# Fitting a minibinder to an archaeal formiminotransferase subdomain

The site posed a problem of mixed chemistry. A helix bearing both acidic and basic side chains lay beside a long loop, where an arginine sat among valines and cysteines. A binder had to cover the greasy patches without stranding nearby charges or backbone groups.

The target was a formiminotransferase N-terminal subdomain domain-containing protein from a Candidatus Poseidoniales archaeon.

Target sequence: MTSPLVECVPNISEGRDLATIEAIVDAVRSTDGCTVLGVEPDADYHRTVITFAGPPESVVEGAIALIEASVAMLDMRQHSGEHPRLGVVDVCPFIPLRDVSMEACADMARTVVARLAERGDIPLFPVRCCSVVR

Starting minibinder, 77 residues: SSAAERLFKLMEKVDKEFEKIMKKYGAKIVADGLMGPAYEMPPDATEEDYEKVEEEMEKVLKKHEKTFRKIIKELRQ

Folding the sequences together gives this model.
Amino acid sequence: MTSPLVECVPNISEGRDLATIEAIVDAVRSTDGCTVLGVEPDADYHRTVITFAGPPESVVEGAIALIEASVAMLDMRQHSGEHPRLGVVDVCPFIPLRDVSMEACADMARTVVARLAERGDIPLFPVRCCSVVR
Amino acid sequence: SSAAERLFKLMEKVDKEFEKIMKKYGAKIVADGLMGPAYEMPPDATEEDYEKVEEEMEKVLKKHEKTFRKIIKELRQ
């Protein structure tokens, strides 16, 4: 019997300041059950793709920790109170790797958003979209 | 139920409404994340199909916008 395994692939809006990127990645590294698989800065697009994996409950905690660190470190100068700060972290898919359904990943996504909204430190507005890949 | 539980349930309801739209156009879910589900249209989808899907998704978001704002305001009190 294998344990459920999910991959999470957030994109943060920093691709140049390596110290800041590492501080954000360390939030995931410090989350029990999360394993960072890759950190791919792109200075031209000013984005970093971070890949981590773990059991569903650990990946939820790791995603929250990464988002909180990203908001604290990346968008403080632009904090308006009217706009959600999820713009500093976007895409952020939950990808089933082993013994996890797409519906379970949808529940993880909804859980992360609900937990961030409940915390009160991270402005959210509106929290649900749908996209079509071209 | 708590405001957080209501937020979770509302997102679940909205995601099901998106699923109904996408099934009409034969789209398949390829990811789900912080910003919501992402779908891939079938290879034979037309530009008109993309436009109609976007219009239907926008209607769903508009329909629920005030309810989302109300729940989030309750969470922040």

All structures and binding effects here came from evaluating computer models, and none was measured.

The binder's first helix lay against the target's helix around R110, its strands met the target's F94 and S131, and its second helix ran past the target's V127. Each step mutated the best binder so far, the incumbent, and was compared with it. Residues numbered above 77 always belong to the target.

## Step 1: E12D

E12D was predicted to be deleterious, so the starting design remained the incumbent. In the binder's first helix, E12 had rested against the target's R110, close to the like charges of E103 and D107. The variant could not be placed reliably on the target. Aspartate keeps the charge but is shorter and less suited to helices, and either difference may have mattered.

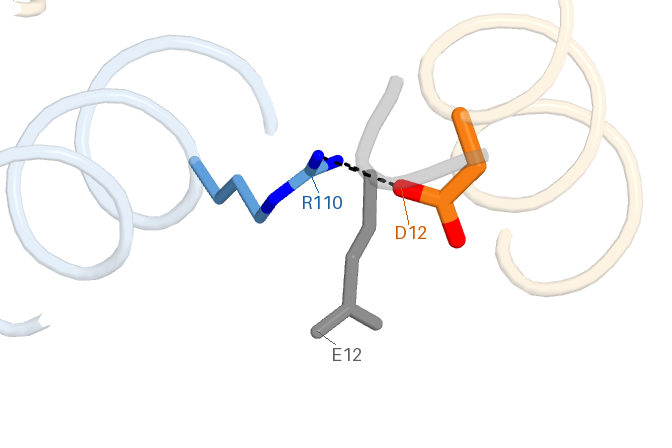
E12D beside the target's R110, with the old side chain in gray, the new one in orange and target residues in blue. Dashes in these pictures mark polar contacts in a single prediction; only those that persist from model to model count as bonds in the text.

## Step 2: F68Y

F68Y was neutral in the calculation and was not kept. On the binder's second helix, F68 had touched the target's V127 and R128, while tyrosine retained only V127. The added hydroxyl found no hydrogen-bond partner on the target.

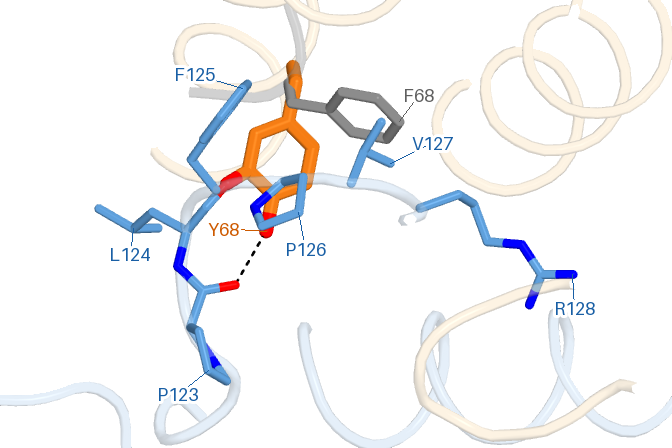
F68Y with the target's loop from P123 to R128.

## Step 3: E47D + L61S

Computed binding went up with E47D + L61S, and this pair of second-helix mutations gave a new incumbent. D47 preserved the salt bridge that E47 had made with the target's R134. L61 had only grazed R128 and C129, whereas serine hydrogen-bonded to the R128 backbone.

The binder's F18 also gained contact with R128, although M22 lost V132 and F68 lost V127. Trading a marginal hydrophobic contact for a hydrogen bond is a plausible explanation, but neither mutation was tested alone.

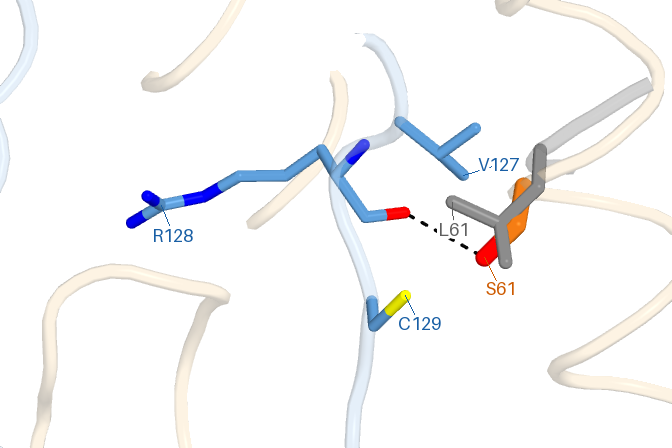
L61S next to the target's V127, R128 and C129.

## Step 4: D15S + Y50L

D15S + Y50L ranked far lower and was discarded. D15, in the binder's first helix, had formed salt bridges with the target's R110 and R128, while Y50, in the second, had covered V132 and R134. No dependable complex emerged. Serine removed a charge and leucine removed a broad ring, and this step could not separate the costs.

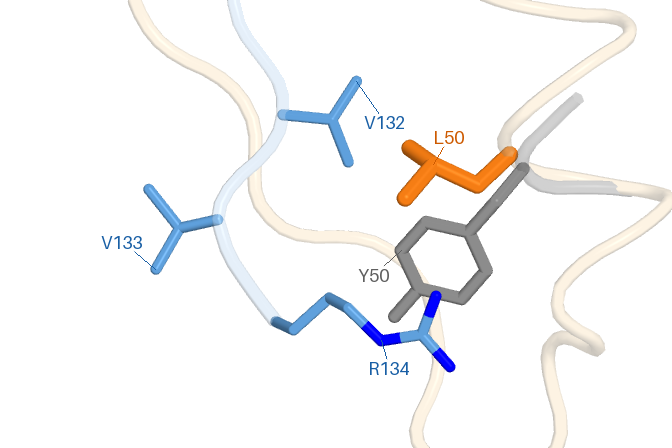
Y50L, laid onto the earlier design's pose, with the target's V132, V133 and R134.

## Step 5: D15E + F68Q

The calculation strongly disfavored D15E + F68Q, leaving the incumbent in place. The variant's position on the target was uncertain. Glutamate kept the binder's negative charge near R110 and R128 but lengthened its reach, while glutamine replaced the ring that had leaned on R128. Together they may have unsettled that arginine's surroundings.

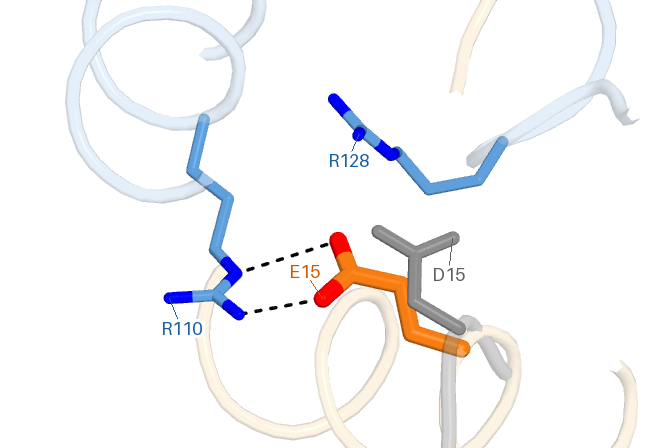
D15E with the target's R110 and R128.

## Step 6: A31G + L34F

A31G + L34F was predicted to diminish binding sharply and was dropped. A31, in the binder's first strand, had only brushed the target's P93, F94 and M102. L34, in the following loop, had nestled among the target's I67, L86, C92, V112 and V113. Without a trustworthy pose, the cause stayed open: glycine could have loosened the strand, or phenylalanine could have crowded the pocket.

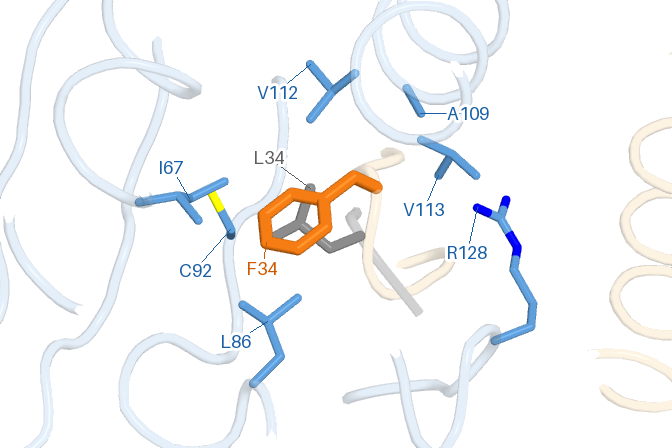
L34F among target residues including I67, L86, C92, V112 and V113.

## Step 7: F8N + Y50L

F8N + Y50L ranked about level with the incumbent, which stayed. F8, in the binder's first helix, had lain across the target's D107, R110 and T111, whereas asparagine just skimmed R110 and A114. L50 kept R134 but lost V132, which the binder's M22 picked up.

Neither aromatic ring seemed essential, although the effects could have offset each other. The tolerance of Y50L here made D15S the likelier culprit in step 4.

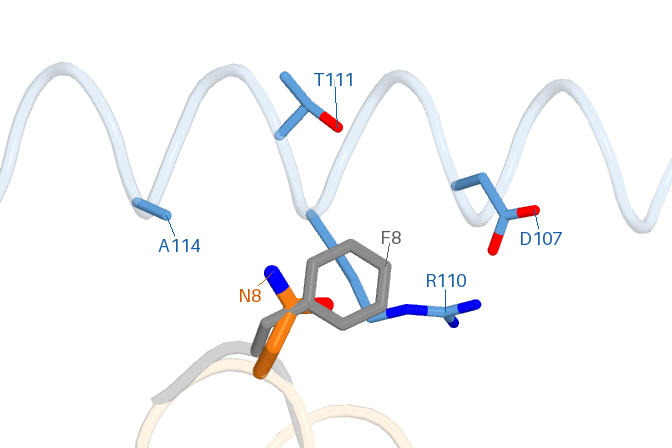
F8N facing the target's D107, R110, T111 and A114.

## Step 8: F18T + Y39H

Computed binding went down with F18T + Y39H, and the pair was set aside. F18, in the binder's first helix, had spanned the target's R128, C129 and C130, but threonine reached only C130. In the second strand, H39 kept tyrosine's contact with C130 and its backbone hydrogen bonds to S131 and V133. The contacts pointed toward lost coverage at position 18, without clearing the histidine.

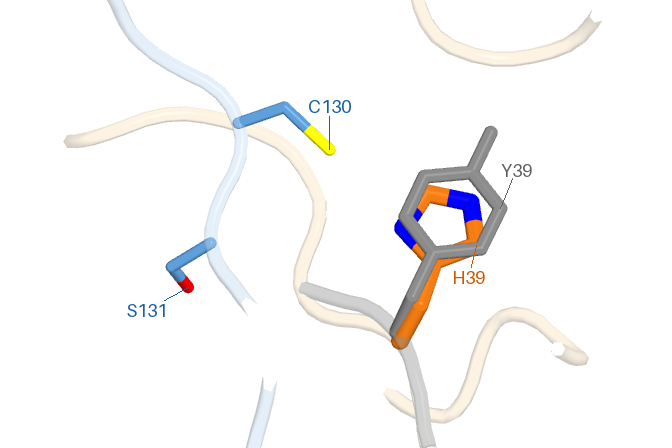
Y39H alongside the target's C130 and S131.

## Step 9: L7K

L7K was predicted to be highly deleterious and was not carried forward. In the binder's first helix, L7 had made only glancing contact with the target's A114 and A117, yet the lysine variant had no convincing placement. Such light contacts hardly explained the loss. A charge may have been unwelcome beside these nonpolar residues, or leucine may have supported the binder's own fold.

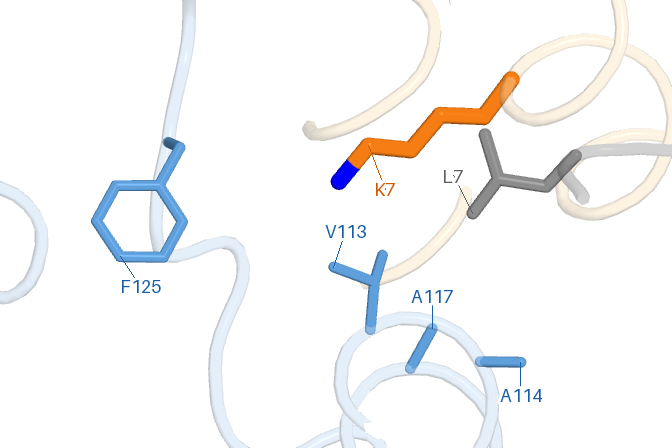
L7K near the target's V113, A114, A117 and F125.

## Step 10: Y39T

Y39T ranked much lower, so the incumbent stood. The binder's Y39 had rested on the target's C130 while its backbone paired with S131 and V133. Threonine generally suits strands and has the same backbone groups, but the model could not settle on a complex. The larger side chain therefore seemed to matter, perhaps by covering C130 or bracing the strand.

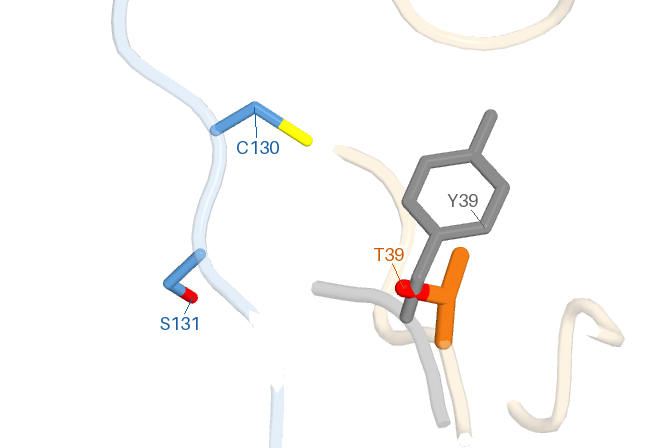
Y39T, laid onto the earlier design's pose, beside the target's C130 and S131.

## Step 11: L34I + F68Q

L34I + F68Q was disfavored by the calculation and left behind. Isoleucine kept the binder's contacts with the target's L86, C92, V112 and V113 but lost I67, perhaps because it branches closer to the backbone. Q68 touched V127 and hydrogen-bonded to the R128 backbone, so a new hydrogen bond did not guarantee a better rank.

Because F68Q allowed a modelled complex here, D15E became more suspect in step 5, though it was never isolated.

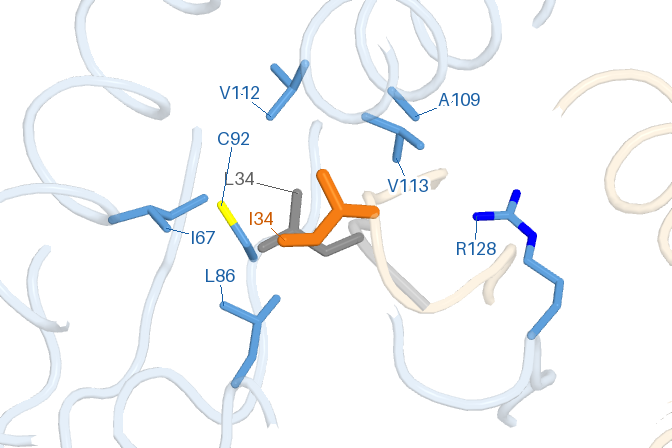
L34I among target residues including I67, L86, C92, V112 and V113.

## Step 12: L7F + E65R

Computed binding fell steeply with L7F + E65R, and neither mutation was kept. The binder's L7 had sat lightly against the target's A114 and A117, and E65, in the second helix, had touched V127. The variant lacked a reliable pose. Phenylalanine added bulk, while arginine reversed a charge near the target's R128, and either could have been responsible.

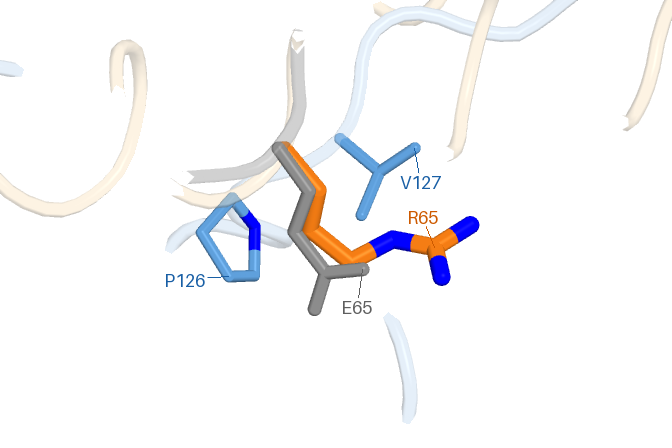
E65R, laid onto the earlier design's pose, near the target's P126 and V127.

## Step 13: R69Y + L75W

R69Y + L75W ranked lower and did not replace the incumbent. Along the binder's second helix, R69 had met the target's P126 and L75 had met A117. Aromatic rings can sit well on proline and alanine, but this variant's placement was doubtful. The rings may have been too bulky, although the old contacts could not establish that.

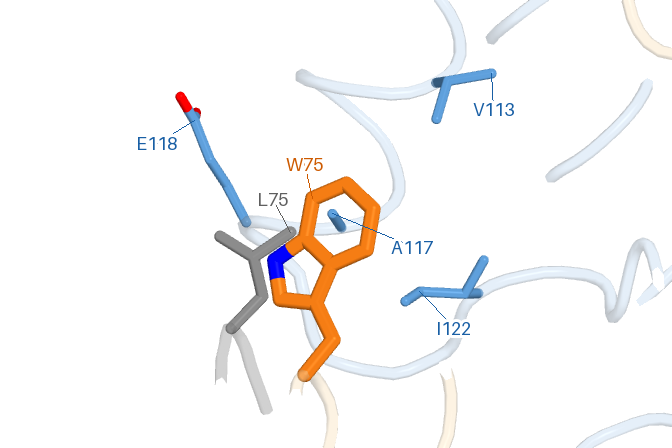
L75W with the target's V113, A117, E118 and I122.

## Step 14: M11R + Y39I

M11R + Y39I was predicted to diminish binding greatly and was rejected. M11, in the binder's first helix, had fitted among the target's R110, V113 and R128, so arginine there risked repulsion. Isoleucine removed the ring over C130, as threonine had in step 10. No credible complex was found, and both mutations were plausible causes.

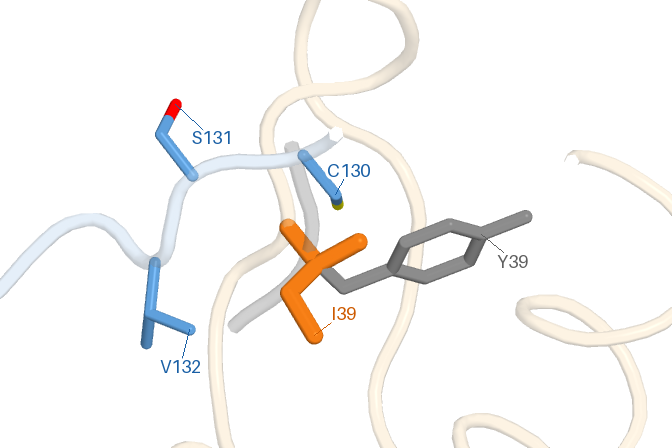
Y39I beside the target's C130, S131 and V132.

## Step 15: F8I

F8I was predicted to boost binding substantially and became the incumbent. Phenylalanine had contacted the target's D107, R110 and T111, while isoleucine contacted R110, V113 and A114, a more hydrophobic patch.

The binder's L7 also reached V113, and G33 gained a backbone hydrogen bond to R128. E12 lost its close approach to D107 and took over the R110 salt bridge from D15. A compact nonpolar side chain may have seated the helix better than either the ring or the polar asparagine of step 7.

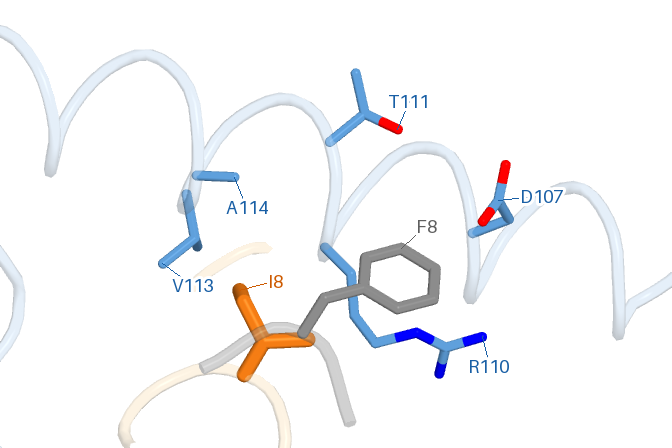
F8I against the target's D107, R110, T111, V113 and A114.

## Step 16: L34H

The calculation heavily disfavored L34H, so the incumbent kept its leucine. In that design, the binder's L34 touched the target's C92 and V112 and made a backbone hydrogen bond to R128. Histidine retained only the V112 contact. A polar, flat ring was probably a poor match for this hydrophobic pocket.

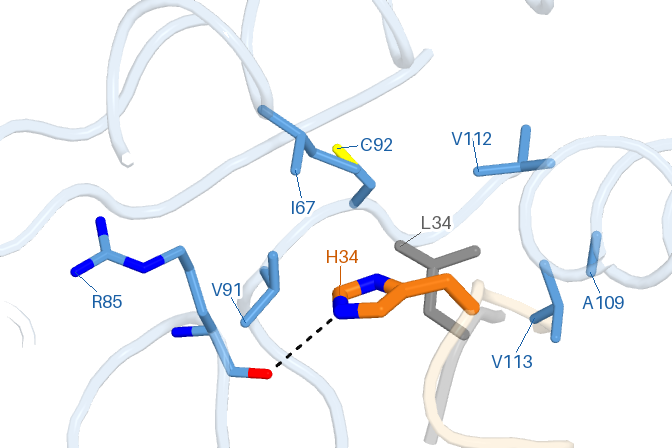
L34H among target residues including I67, C92, V112 and V113.

## Step 17: D32A + F68Y

D32A + F68Y was predicted to be beneficial and became the incumbent. In the binder's first strand, A32 gave up aspartate's salt bridge with the target's R128, kept the backbone hydrogen bond to F94 and the contact with A106, and added C105. Y68 added V127 to its contacts with P126 and R128.

The binder's D15 regained its R110 salt bridge, while I8 lost R110 and V113. Alanine may have suited its nonpolar neighbors better than aspartate. F68Y had been neutral in step 2, but on a different background, so the credit remained shared.

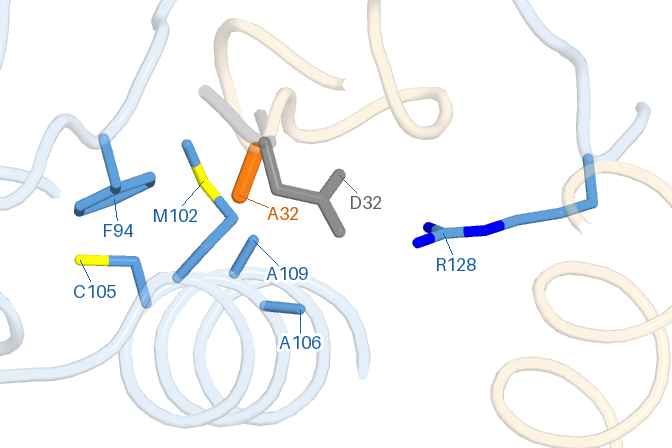
D32A with the target's F94, M102, C105, A106, A109 and R128.

## What this target wants from a binder

The best design carried F8I + D32A + E47D + L61S + F68Y. It ranked far higher than the start, with a confidently predicted interface.

Final sequence: SSAAERLIKLMEKVDKEFEKIMKKYGAKIVAAGLMGPAYEMPPDATDEDYEKVEEEMEKVSKKHEKTYRKIIKELRQ

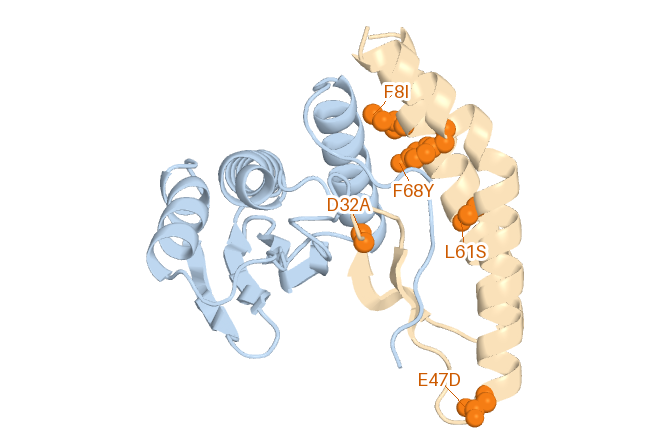
The whole final complex, with the target in pale blue, the binder in pale orange and the side chains that differ from the start as orange spheres.

Against the target's helix, the predictions favored moderately sized nonpolar side chains: leucine at binder position 7 and isoleucine at 8 by A114, with methionine at 11 by V113. Glutamate at 12 and aspartate at 15 faced R110, with D15 also bridging to R128. Leucine was preferred at 34, in the pocket by C92 and V112.

Along the target's loop, the favored design placed aromatic rings at binder positions 18 and 39 over C130, and backbone hydrogen bonds from 35, 37 and 39 to C129, S131 and V133. Serine at 61 met the R128 backbone, aspartate at 47 paired with R134, and tyrosine at 68 covered P126 to R128. Alanine at 32 sat by C105 and A106. Those last four residues were favored only as parts of pairs.

The predictions argued most directly against lysine at 7, aspartate at 12, histidine at 34 and threonine at 39. Evidence from paired mutations also suggested avoiding a changed side chain at 15, a positive charge at 11 or 65, and a small residue at 18.